Engineer: The target is a phage tail assembly chaperone from an unclassified Variovorax.

Target sequence: MFKLKADPTFSAKVAFPVAGGASVDVPITFKHRTKAELNEWLKGSKTRSDEDTFLDMVQGWEIDEPFTKENVAILLQHHIGVALAAYQVYIDELTRHREKNS

Starting minibinder sequence: DLKELLSQFAKLLERFEKNPDDEDLYEEVIEVKRKFMREFEERSASSGGESGELRKIYSKFRSFFFDFMELRVERRLNDDDDDDDD

Structure prediction before any mutation:
């Protein structure tokens, strides 16, 4: 099968804080966005809810629960900071360039 | 207090806008974000999450945080300047 697009997703770990406890690193499957797609998506950043922001970036997770809209809502209700933590990782990965050439 | 942390975040963001490559400033912003989120989650759990004031404070924080991260995108993704290659 020929495909014009490079990798449609990528994986990165997001530290999920646990209330009153330590963080746990969760491998997250993120939707790849091109430079143009990212710039367009960013225009709506402040008008999107945390849940919508998370769902626009994330297509899967390695948590022992199904990845569903309902479970995302539960996650974000109990761990308020997860959406912005995932966003930070997402932006860093999409804008990462070689910091060390050796 | 959440309002003080929000004010600190805004001031740091103004400084970061002037020097977005400053890694020390970046770390300061991230530390204030962590303190804000820790206190916010504690307040939300204790109050049952019903306060409209908490919701407004969080909305303002999100606005600053997105401004902060979008400065990073501008420097790294939309940078039309050649750095020091020429």
């Amino acid at each position: 099968m020929f495909k014009l697009k490079a990798d449609p997703t990528f994986s990165a770990k997001v530290a999920f804080p646990v209330a009153g406890g330590a963080s746990v690193d969760v491998p997250i499957t993120f939707k790849h966005r091109t430079k143009a797609e990212l710039n367009e998506w960013l225009k709506g950043s402040k008008t999107r809810s945390d849940e919508d922001t998370f769902l626009d970036m994330v297509q899967g997770w390695e948590i022992d629960e199904p990845f569903t809209k309902e479970n995302v809502a539960i996650l974000l209700q109990h761990h308020i900071g997860v959406a912005l933590a995932a966003y930070q990782v997402y932006i860093d990965e999409l804008t990462r360039h070689r910091e060390k050439n050796s | 207090d959440l309002k003080e942390l929000l004010s600190q975040f805004a001031k740091l963001l103004e400084r970061f806008e002037k020097n977005p490559d400053d890694e020390d400033l970046y770390e300061e912003v991230i530390e204030v974000k962590r303190k804000f989120m820790r206190e916010f989650e504690e307040r939300s759990a204790s109050s049952g999450g019903e306060s409209g004031e908490l919701r407004k404070i969080y909305s303002k924080f999100r606005s600053f945080f997105f401004d902060f991260m979008e400065l990073r995108v501008e420097r790294r993704l939309n940078d039309d300047d050649d750095d020091d290659d020429d």

Analyst: The structures and binding effects here are model predictions, so experiments could show something different.

Engineer: Do the binder replacements K33→F and Y58→P do anything to binding at all?

Analyst: Not really, the prediction is neutral. On the binder's second helix, F33 trades lysine's hydrogen bond to target Q88 for contact with L84 and A85. On the third, P58 gives up tyrosine's hydrogen bond to target D50 and its contact with I80. New nonpolar contact may offset those losses. Neither replacement is kept.

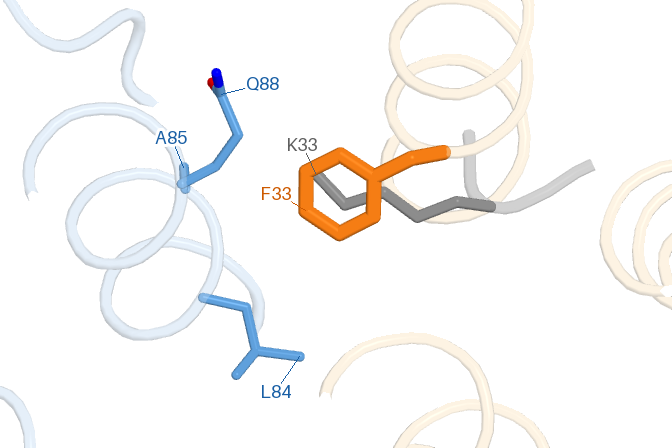
Binder K33→F near target L84, A85 and Q88, with the old side chain gray, the new one orange and target residues blue. Throughout, dashed lines are the polar contacts of just the one model drawn; the text goes by what most predictions agree on, which may be fewer bonds.

Engineer: Would I30→Y with F65→R make the binder better?

Analyst: Probably not; it looks worse. Y30, on the second helix, rests against target Q88, which isoleucine only grazes. But F65, on the third, lies against target L84 and Y87, and arginine replaces that with a hydrogen bond to Q88. Putting a charge on this hydrophobic patch is the likely cost, though the paired replacement leaves room for doubt.

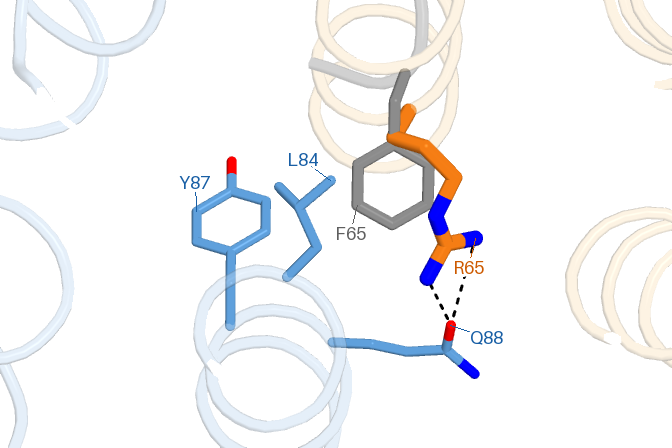
Binder F65→R beside target L84, Y87 and Q88.

Engineer: Is the variant with M37→D and S63→E worth synthesizing if my goal is higher predicted affinity?

Analyst: Probably not; predicted binding is unchanged. Position 37, on the second helix, moves from target I80 to P17. E63, on the third, loses serine's hydrogen bond to target K46 and hardly reaches it despite the opposite charge. Binder E41 gains contacts with target V18, A19 and H79, which may compensate.

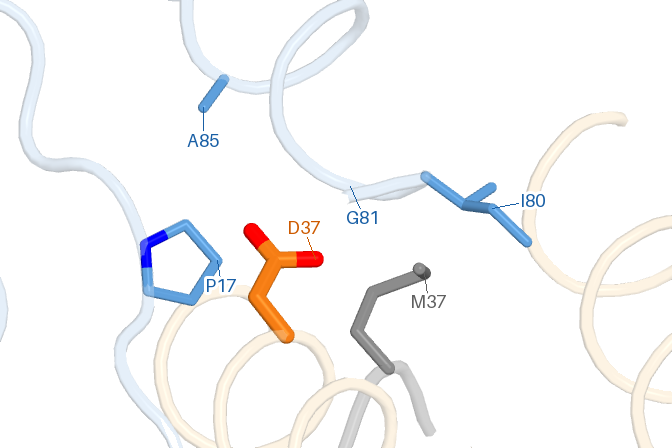
Binder M37→D with target P17, I80, G81 and A85.

Engineer: What happens to binding with S63→T and L77→M?

Analyst: It is predicted to stay put. T63 still touches target K46 but drops the hydrogen bond. Farther along the third helix, M77 keeps leucine's backbone hydrogen bond to target K35 and its contacts with K35 and T95, and also reaches L38. These conservative replacements seem tolerated, with no net benefit.

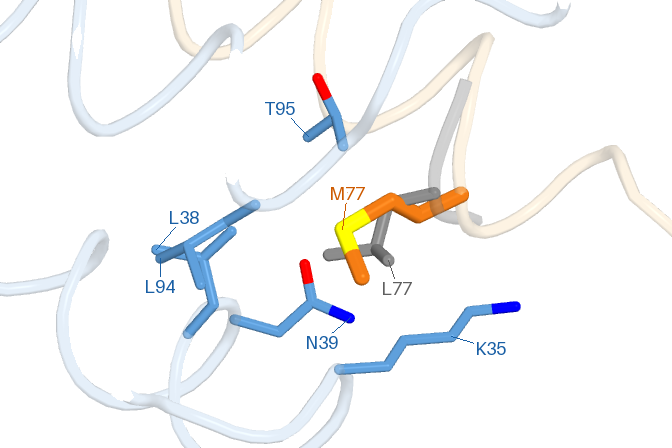
Binder L77→M among target K35, L38, N39, L94 and T95.

Engineer: K33→M together with R62→M would impair recognition of the target. True?

Analyst: True, recognition is predicted to suffer. M33 touches target Q88 without the hydrogen bond. R62, on the third helix, forms a salt bridge with target D50 and a hydrogen bond to the backbone of R48. Methionine can make neither and turns to L84. Since the earlier variant with F33 holds steady, I suspect the loss of R62 matters more.

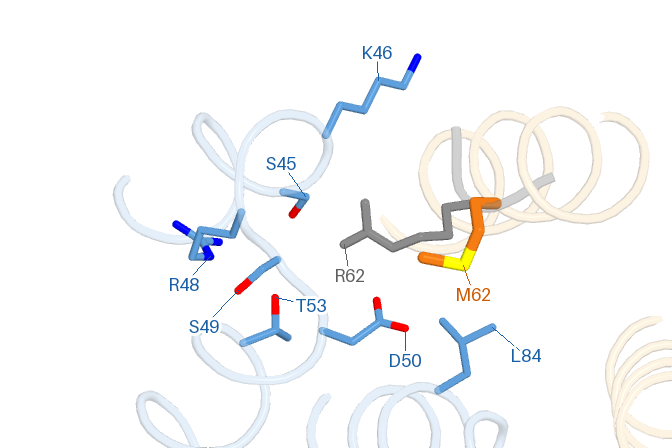
Binder R62→M with target R48, D50, L84 and their neighbors.

Engineer: Do F66→I and R72→Q, both on the third helix, affect binding at all?

Analyst: Not in the prediction. The F66 ring spans target S45, K46, L84 and Y87, while the smaller isoleucine keeps just S45 and K46. R72 only brushes target D92, so glutamine has little to lose, and binder R76 forms a salt bridge there. The full reach of the ring seems dispensable.

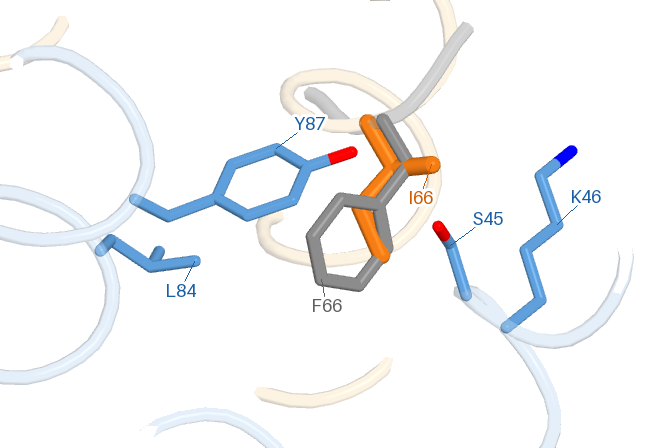
Binder F66→I with target S45, K46, L84 and Y87.

Engineer: Would I30→A with Y58→M improve the binder?

Analyst: Probably not; it looks worse. A30 loses a faint contact with target Q88. M58 has no hydroxyl to bond with target D50 and scarcely meets I80, and binder V73 comes away from target I91. Yet the variant with P58 also loses the tyrosine's contacts and holds steady, so their loss alone doesn't explain this result.

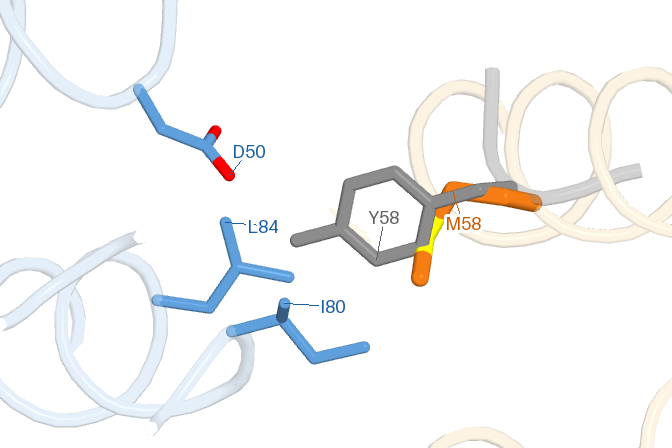
Binder Y58→M near target D50, I80 and L84.

Engineer: Going by predicted affinity, is the variant with F66→T and M69→L worth making?

Analyst: Probably not; modelled binding looks unchanged. T66, like isoleucine, keeps target S45 and K46 while letting go of L84 and Y87. A helical turn away, L69 loses methionine's contact with target Q88 but stays against Y87 and I91. Leucine plausibly preserves the nonpolar cover that this spot needs.

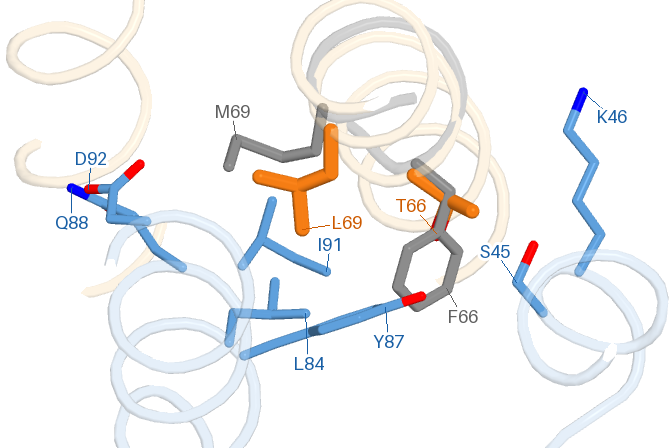
Binder M69→L and F66→T with target S45, K46, L84, Y87 and I91 among the residues drawn.

Engineer: What happens to binding with M69→K and L77→T?

Analyst: It is expected to go down. K69 still meets target Y87 and I91 and adds a salt bridge with D92, but it brings a charge next to hydrophobic surface. The shorter T77 touches target K35 while losing the backbone hydrogen bond and the contact with T95. Binder V73 also leaves target I91. Poorer nonpolar packing may outweigh the salt bridge, though I can't divide the blame between the replacements.

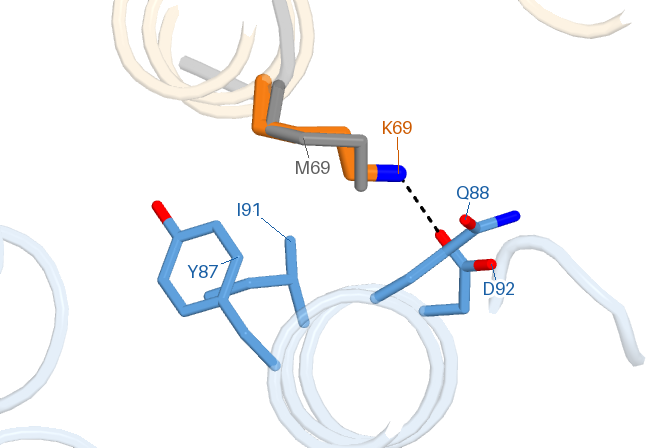
Binder M69→K beside target Y87, Q88, I91 and D92.

Engineer: S7→A with L77→F would impair recognition. True?

Analyst: Not true; predicted recognition stays steady. Position 7, on the first helix, is off the interface with either residue. F77 keeps contact with target K35 and T95 and adds L38, but the backbone hydrogen bond to K35 goes, perhaps an even trade. The starting sequence is still the best design so far.

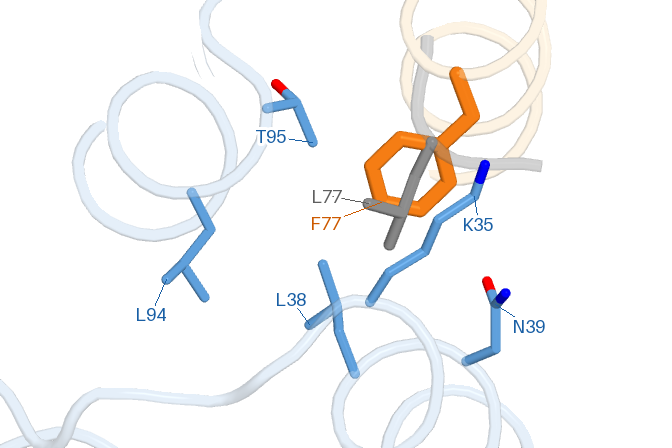
Binder L77→F among target K35, L38, N39, L94 and T95.

Engineer: Do R62→L and E70→D do anything to binding?

Analyst: Yes, they are predicted to weaken it. Like methionine, L62 abandons target R48 and D50 for L84. On the same helix, the shorter D70 loses glutamate's hydrogen bond to target S45 and most of its contact with L42. That bond also disappears in neutral variants, so the arginine is again the stronger suspect. Nonpolar contact seems a poor substitute for its charge and hydrogen bonding.

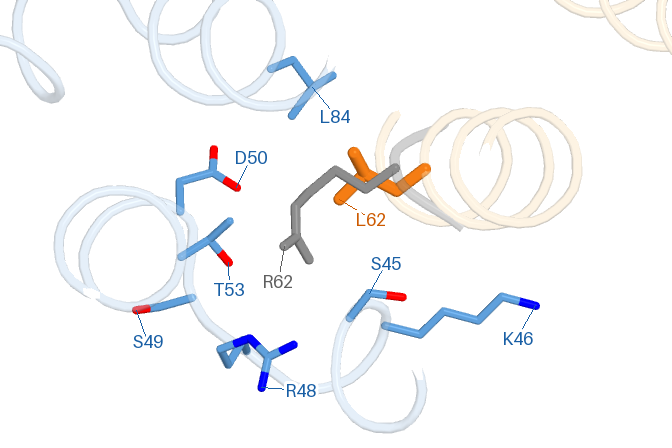
Binder R62→L with target R48, D50, L84 and nearby residues.

Engineer: Would F65→E with D67→Q make a better binder?

Analyst: Probably not; it looks worse, and the binder sits differently on the target. E65 keeps contact with target Y87 but loses L84. Q67, being uncharged, gives up aspartate's salt bridge with target K46. Variants with either charge at 65 fare worse, which suggests L84 prefers a hydrophobic partner, although the lost salt bridge may contribute here.

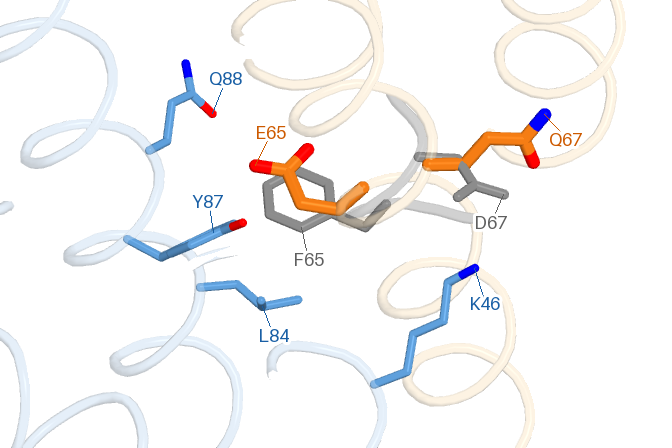
Binder F65→E and D67→Q with target K46, L84, Y87 and Q88.

Engineer: Is the variant with K33→R and L77→F worth synthesizing if I want higher predicted affinity?

Analyst: Yes, likely worth it; predicted binding improves. R33 lies against target A85 in place of lysine's hydrogen bond to Q88, and F77 again meets target K35, L38 and T95. F77 gives no gain alongside A7, which points to the arginine or to the combination, though the contacts offer no clear reason. This becomes the best design so far, and both replacements carry forward.

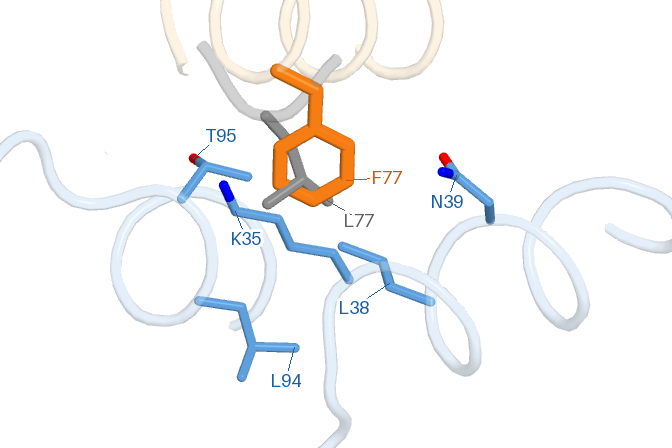
Binder L77→F with target K35, L38, N39, L94 and T95.

Engineer: Starting from that design, what happens to binding with F66→L and F77→E?

Analyst: In the prediction, it stays put. L66 retains target S45, K46 and Y87 but not L84. E77 loses the ring's contacts with target L38 and T95 and only skims K35, despite its negative charge. Either both replacements matter little or their effects cancel. The best design so far is unchanged.

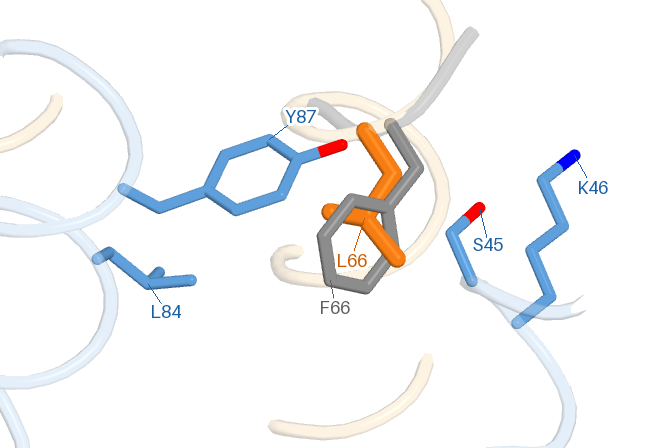
Binder F66→L beside target S45, K46, L84 and Y87.

Engineer: F40→R with D83→Y would impair recognition. True?

Analyst: Not true; it is expected to hold steady. On the second helix, R40 touches target I80 as phenylalanine does, presumably through the nonpolar part of its long side chain. Position 83, near the binder's end, stays clear of the target. Binder D81 gains a salt bridge with target K35 while binder F61 loses contact with L84. Neither replacement is kept.

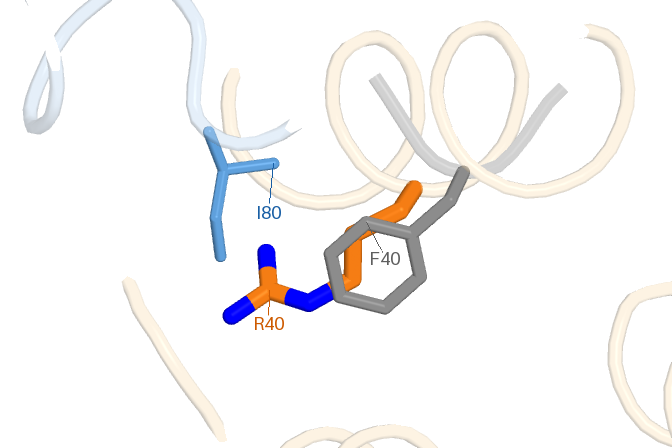
Binder F40→R next to target I80.

Engineer: Do F66→L and D79→R do anything to binding?

Analyst: Yes, they are predicted to strengthen it. L66 again keeps target S45, K46 and Y87, and binder F65 shifts from Y87 to Q88. Position 79 makes no lasting contact with either residue, but nearby binder D81 pairs with target K35. Arginine might help settle the binder's very acidic tail. Still, that salt bridge and L66 each appear in neutral variants too, so the cause is uncertain. Both replacements join R33 and F77 in the best design so far.

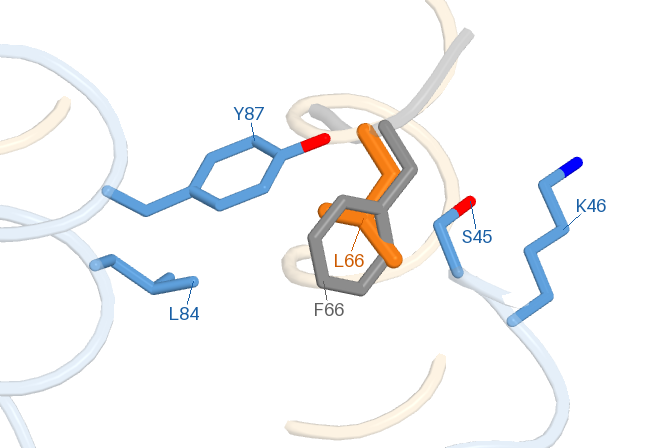
Binder F66→L with target S45, K46, L84 and Y87.

Engineer: Would D22→S with S63→D improve on that?

Analyst: Probably not; it looks unchanged. Position 22 is in a binder loop away from the target. D63 touches target K46 but loses serine's hydrogen bond and forms no salt bridge. Together with the glutamate and threonine variants, this suggests position 63 is permissive.

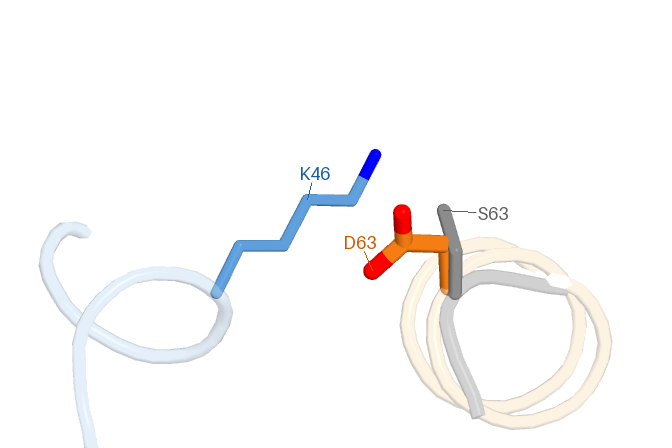
Binder S63→D beside target K46.

Engineer: Is the variant with M37→V and L71→V worth making, judging by its predicted affinity?

Analyst: Probably not; computed binding is about the same. The shorter V37 keeps contact with target G81 but no longer reaches I80, and position 71, on the third helix, stays off the interface. Binder F40 and Y58 also border I80, which may make methionine's reach unnecessary. Neither replacement is kept.

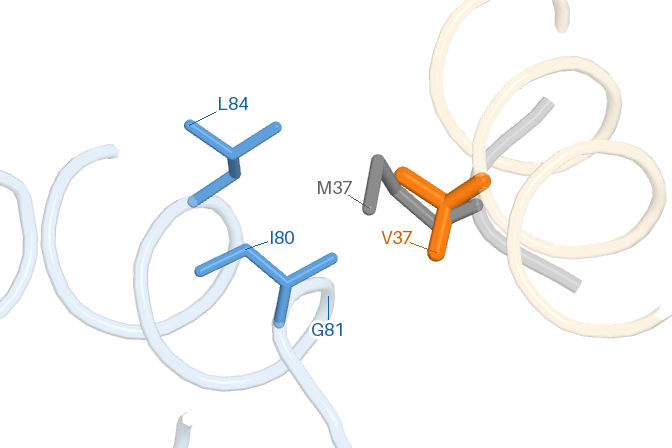
Binder M37→V near target I80, G81 and L84.

Engineer: Which design comes out best overall?

Analyst: The one carrying K33→R, F66→L, L77→F and D79→R. It is predicted to bind better than the start, with a confidently modelled interface.

Final sequence: DLKELLSQFAKLLERFEKNPDDEDLYEEVIEVRRKFMREFEERSASSGGESGELRKIYSKFRSFFLDFMELRVERRFNRDDDDDDD

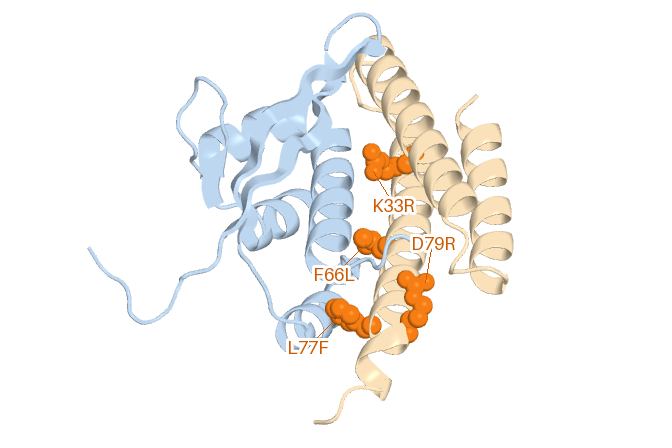
The final complex, with the target pale blue, the binder pale orange and the side chains that differ from the start as orange spheres.

Engineer: What does this target want from a binder?

Analyst: The predictions favor nonpolar cover along the target helix bearing I80, L84, Y87, I91 and T95, supplied mainly by the binder's third helix. That means phenylalanine at binder position 65, methionine or leucine at 69, and support from F61 and V73. Beside this strip, they favor binder R62 reaching target D50 and the R48 backbone. Binder Y58 at target D50 and binder D67 at target K46 are sensible to retain, on weaker evidence.

The best combination has arginine at binder position 33, by target A85 and Q88, leucine at 66, phenylalanine at 77, against target K35, L38 and T95, and arginine at 79. Binder positions 37, 40, 63 and 66 look tolerant. Because every variant pairs two replacements, these preferences are inferences, but the predictions argue against a nonpolar residue at 62, a charge at 65, or lysine at 69 combined with threonine at 77.